The target is an LppP/LprE lipoprotein from Kocuria, possibly a single domain of it: MNRTQLRDSVIAGAAASALLLGTGTAAHAADVAPPQNQPSQSCSDLTGEEAVSVWGALVLSADDSTELLDHADTSGYDRCADLSWIVVPHGGTASSANSVMLFHHGIYKGTATAEPQAFVPQIERIDDGSISITYRYLEGDEPNAAPQGRAESTFTWNDASDSVDHEGEFPPTA

The starting binder is an antibody Fv: VH: EVQLLESGGDLIQPGGSLRLSCAASGVTISKYLMSWVRQAPGKGLEWVSIIYKSGDTNYADSVKGRFTISRDNSKNTLYLQMHSLRAEDTAVYYCARLSLGLTMDVWGKGTTVTVSS VL: DIVMTQSPSFLSASVGDRVTITCRASQGIENPLAWYQQKPGKAPKLLIQAFGTLYSGVPSRFSGSGSGTEFTLTISSLQPEDFATYYCQQSFNRPLTFGQGTKVEIK

H: and L: mark heavy- and light-chain residues, numbered sequentially along each chain; unprefixed residues belong to the target. The site comprises a loop (S44 to T47), helical residues (E49, E50, S53, V54, W55, A57, L58, T66, L69, D70) and a strand (I107 to K109). Every structure and binding outcome here comes from computation, not experiment.

## Mutant 1

Would you keep H:L100G/L:F51S or drop it?

Prediction: Drop it; modelled binding suffers badly. In the starting design, H:L100 in CDR-H3 grazes S53, A57 and L69, while L:F51 in CDR-L2 rests against V54 and L58. The mutant has no reliable pose. Both substitutions remove hydrophobic surface, and glycine may also loosen the loop, so either could be responsible.

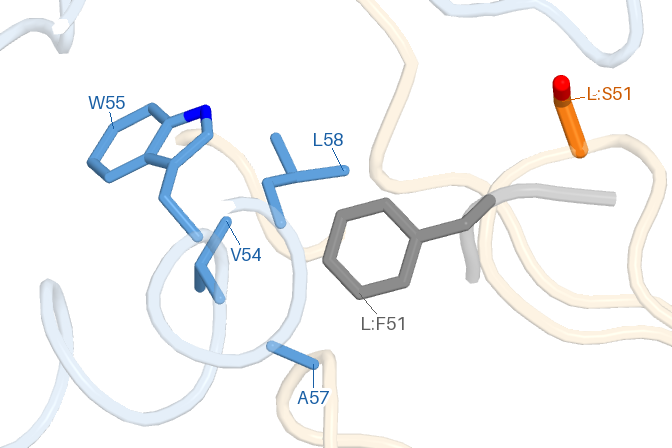
L:F51S overlaid on the earlier pose near V54 and L58, with the old side chain gray, the new one orange and target residues blue. In every panel, a dashed line is a polar contact in that particular model; some don't hold up in repeat predictions, and the text doesn't count them.

## Mutant 2

In what direction, if any, would H:L33D/L:T53N move binding?

Prediction: Sharply downward, with no dependable pose computed. H:L33 in CDR-H1 lies against E49, whereas L:T53 in CDR-L2 has no consistent contact. Placing a carboxylate beside E49 could be costly, but the pair leaves that inference untested.

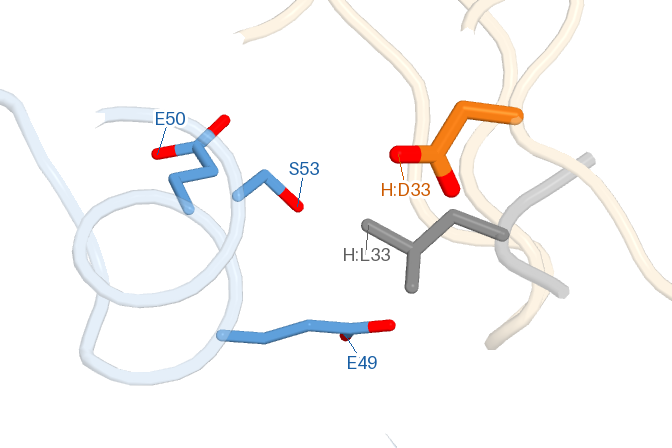
H:L33D with E49, E50 and S53.

## Mutant 3

Is H:Y52H/L:S91F a weaker or stronger partner for the target?

Prediction: Apparently neither, in the model. Histidine at H:52 in CDR-H2 reproduces the tyrosine's packing against E49 and E50 and its hydrogen bond to E50. In CDR-L3, L:S91 brushes L46 and V54, and the phenylalanine brushes only L46. The pose shifts and L:R94 gains a backbone hydrogen bond to D45, but the starting design remains the best so far.

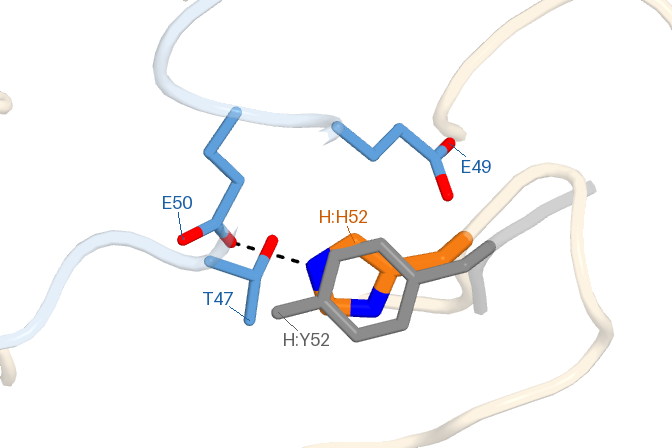
H:Y52H with T47, E49 and E50.

## Mutant 4

Does H:L100Y/H:L102H undermine what the best design so far does well?

Prediction: Yes, expected binding falls steeply, and no credible pose emerges. H:L100 makes only glancing contact, but H:L102 sits against E50, S53 and V54. Rigid, more polar rings may fit this helix poorly or disturb the backbone hydrogen bonds that neighbouring H:S99 and H:G101 make to S53.

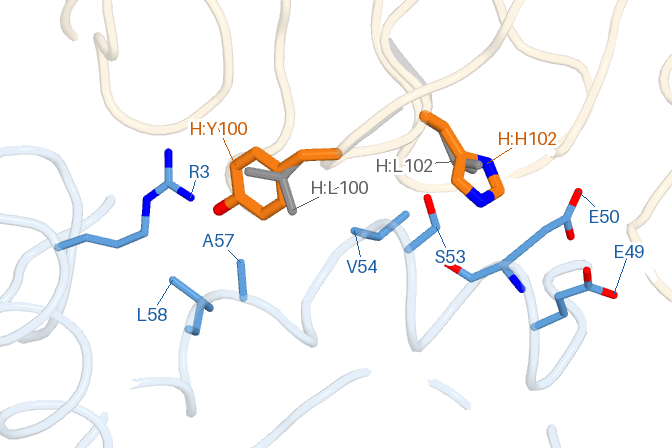
H:L100Y/H:L102H overlaid on the earlier pose near E50, S53, V54 and A57.

## Mutant 5

Would you keep L:E30K/L:N93D or drop it?

Prediction: Drop it; computed binding suffers, and the pose becomes uncertain. L:E30 in CDR-L1 touches P35. L:N93 in CDR-L3 lies against D45 and hydrogen-bonds to its backbone. Aspartate lacks asparagine's amide donor and would bring negative charge to D45, though the charge reversal at L:30 may matter too.

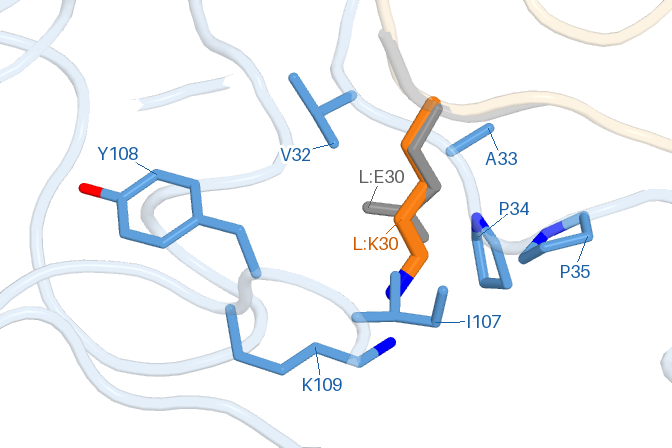
L:E30K overlaid on the earlier pose near P35, I107 and K109.

## Mutant 6

Which way, if at all, would H:Y52D move binding?

Prediction: Upward, making this the best design so far. The tyrosine's packing and hydrogen bond with E50 disappear, and aspartate sits against E49 despite their like charges. As the pose shifts, H:S54 gains a hydrogen bond to E49, while H:L33 loses contact with E49 and L:F51 with V54. The aspartate's own contacts do not explain the gain; removing the ring may let the loop settle differently.

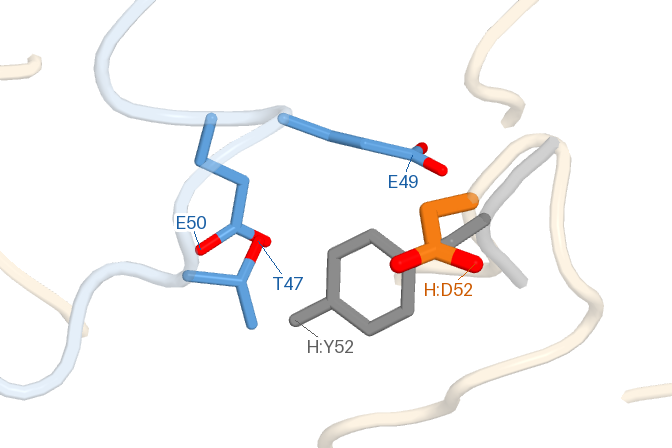
H:Y52D with T47, E49 and E50.

## Mutant 7

Does L:F92V make a weaker or stronger partner?

Prediction: Weaker, the model suggests. In the best design so far, L:F92 in CDR-L3 presses against W55 and I107. Valine only skims these residues and L46. It is hydrophobic, but probably too short to cover the patch as the ring does.

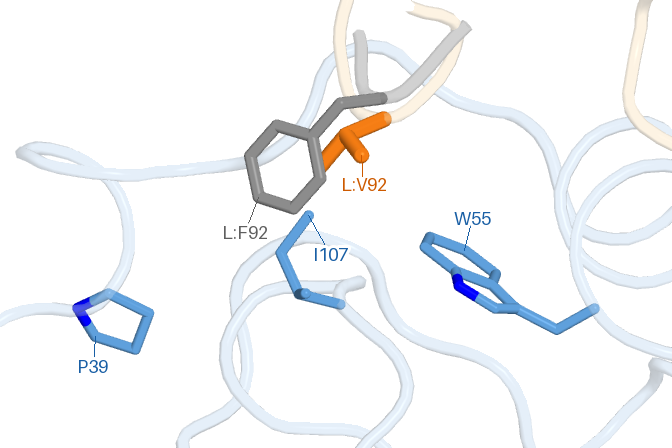
L:F92V with W55 and I107.

## Mutant 8

Does H:D52K undermine the best design so far?

Prediction: Yes, severely, in the computed result. Replacing the aspartate beside E49 with lysine might seem to turn repulsion into attraction, yet the mutant finds no reliable pose. Charge alone cannot account for this. Lysine may be too long for the space, or unwelcome next to the positive H:K53.

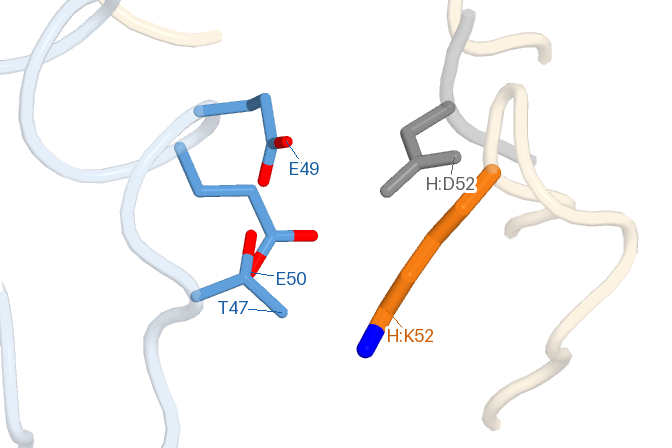
H:D52K with T47, E49 and E50.

## Mutant 9

Would you keep H:S99N/L:F92L or drop it?

Prediction: Drop it; expected binding suffers greatly, and no pose is trustworthy. H:S99 hydrogen-bonds to S53 through the backbone, which asparagine could also do, although its larger side chain might distort CDR-H3. Leucine at L:92 removes the ring that meets W55 and I107. That echoes the valine result, but the loss cannot be assigned to one substitution.

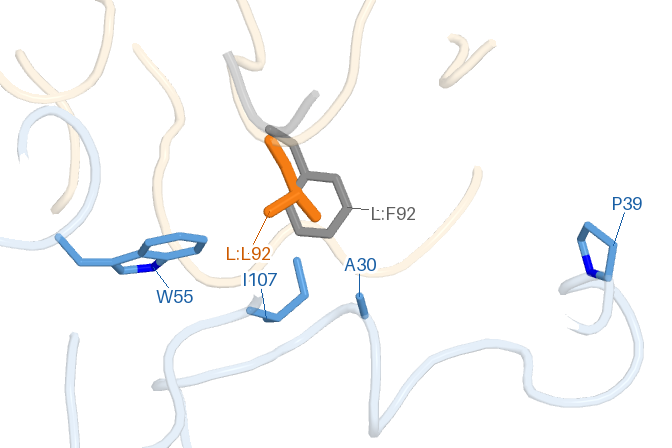
L:F92L with W55 and I107.

## Mutant 10

In what direction, if any, would H:D52L move binding?

Prediction: Upward in the model, so H:L52 is carried forward. Aspartate contacts E49, whereas leucine nestles against T47, E49 and E50. It plausibly covers their nonpolar carbons without a like charge, a bulky ring or lysine's length. The pose shifts, bringing L:N93 against D45 and L:R94 against E50, although H:L102 loses a backbone hydrogen bond to S53 and L:F92 slips off W55.

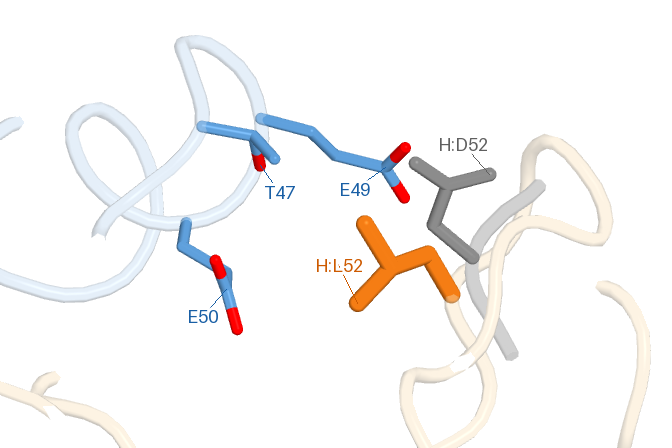
H:D52L with T47, E49 and E50.

## Mutant 11

Is L:N93T a weaker or stronger partner?

Prediction: Much weaker, by computation, and without a convincing pose. L:N93 rests against D45 and hydrogen-bonds to its backbone. Threonine is also polar, but shorter and branched near the main chain, so it may fail to reach the same partner. This lone substitution points to a specific need for the amide's geometry.

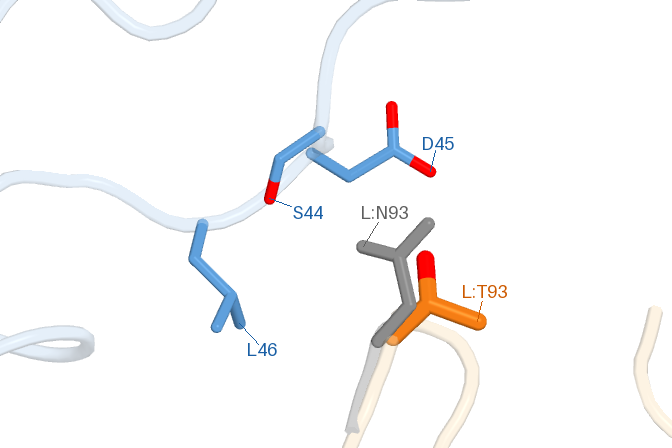
L:N93T overlaid on the earlier pose near S44, D45 and L46.

## Mutant 12

Does L:E30D/L:R94Y undermine what the best design so far does well?

Prediction: Yes, modelled binding drops sharply. L:E30, which at this stage lies against L19 and L20, becomes an aspartate that just grazes W55 and I107. L:R94 in CDR-L3 contacts D45 and E50, hydrogen-bonding to the D45 backbone and forming a salt bridge with E50. Tyrosine retains only E50, through packing and a hydrogen bond.

The pose shifts, costing H:L52 its contact with T47 and L:N93 its hydrogen bond to D45. Losing arginine between these acidic residues is a plausible cause, though it is not isolated.

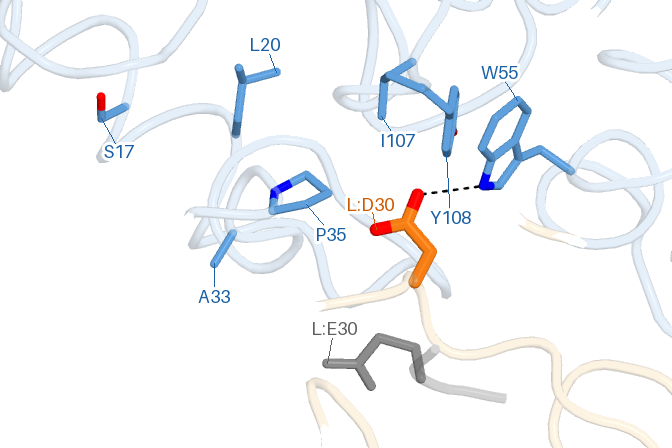
L:E30D with L20, W55 and I107.

## Mutant 13

Would you keep H:N58H/L:P32V or drop it?

Prediction: Keep it; expected binding improves, and both substitutions join the best design so far. H:N58 in CDR-H2 has no lasting contact, while histidine lightly touches T47 and E50. In CDR-L1, L:P32 meets V54, and valine reaches W55 as well. The pose shifts and L:F92 regains W55. Fuller coverage of this hydrophobic patch may explain the gain, but the histidine could share the credit.

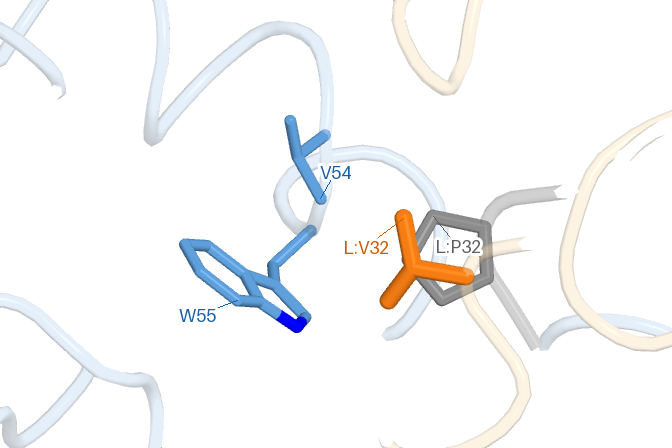
L:P32V with V54 and W55.

## Mutant 14

Which way, if at all, would L:V32L move binding?

Prediction: Far downward, with no settled pose in the model. L:V32 fits against V54 and W55, and leucine is just one carbon larger, with its branch farther out. Since both proline and valine are accommodated, the space probably suits only a compact side chain.

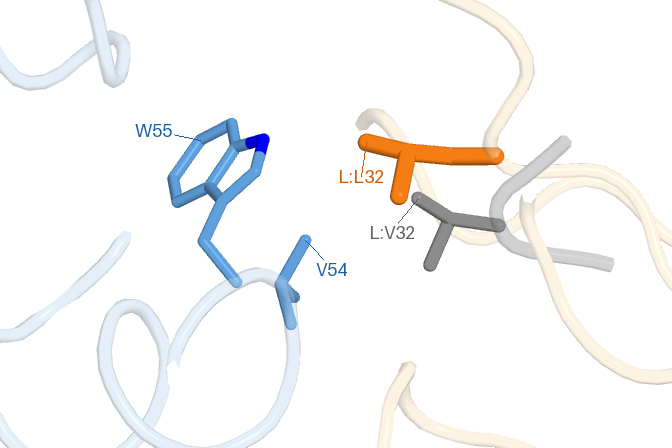
L:V32L with V54 and W55.

## What the predictions favor

The best design overall is mutant 13, which carries H:Y52L/H:N58H/L:P32V relative to the start: VH: EVQLLESGGDLIQPGGSLRLSCAASGVTISKYLMSWVRQAPGKGLEWVSIILKSGDTHYADSVKGRFTISRDNSKNTLYLQMHSLRAEDTAVYYCARLSLGLTMDVWGKGTTVTVSS VL: DIVMTQSPSFLSASVGDRVTITCRASQGIENVLAWYQQKPGKAPKLLIQAFGTLYSGVPSRFSGSGSGTEFTLTISSLQPEDFATYYCQQSFNRPLTFGQGTKVEIK

Its modelled interface is confident, and its predicted binding is far better than the starting design's.

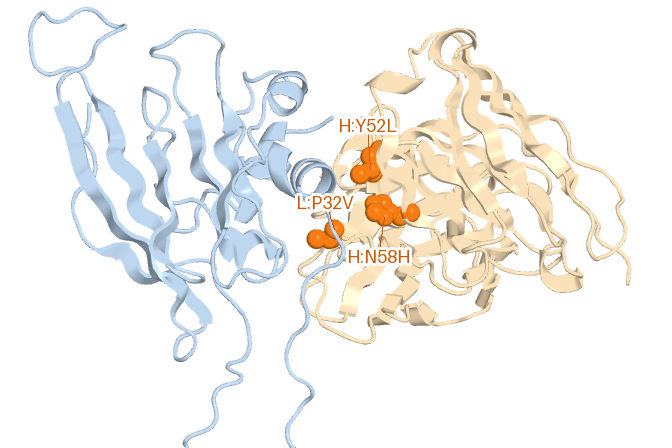
The final complex, with the target pale blue, the binder pale orange and side chains that differ from the start as orange spheres.

Around the target's acidic residues, the predictions favor leucine at H:52, against T47, E49 and E50, over tyrosine, aspartate and especially lysine. Nearby, H:L33 touches E49, H:K53 and H:S54 hydrogen-bond to it, and H:K53 forms a salt bridge with D70. They also favor the amide of L:N93, which bonds to S44 and D45, and the positive charge of L:R94, which pairs with E50.

On the hydrophobic patch, they favor compact valine at L:32 against V54 and W55, and a phenylalanine ring at L:92 against W55 and I107. L:F51 covers W55 and L58, and L:E30 ends up paired with K109. CDR-H3 holds S53 through the backbone of H:S99 and H:G101, with H:L100 against T66 and H:L102 against E50, S53 and V54. Support for retaining L:E30, L:F51, L:R94, H:L33 and the CDR-H3 residues comes only from contacts and paired substitutions.

The substitutions most clearly disfavored by the predictions are lysine at H:52, leucine at L:32, threonine at L:93 and, less severely, valine at L:92. Side-chain size and shape appear to matter here at least as much as charge.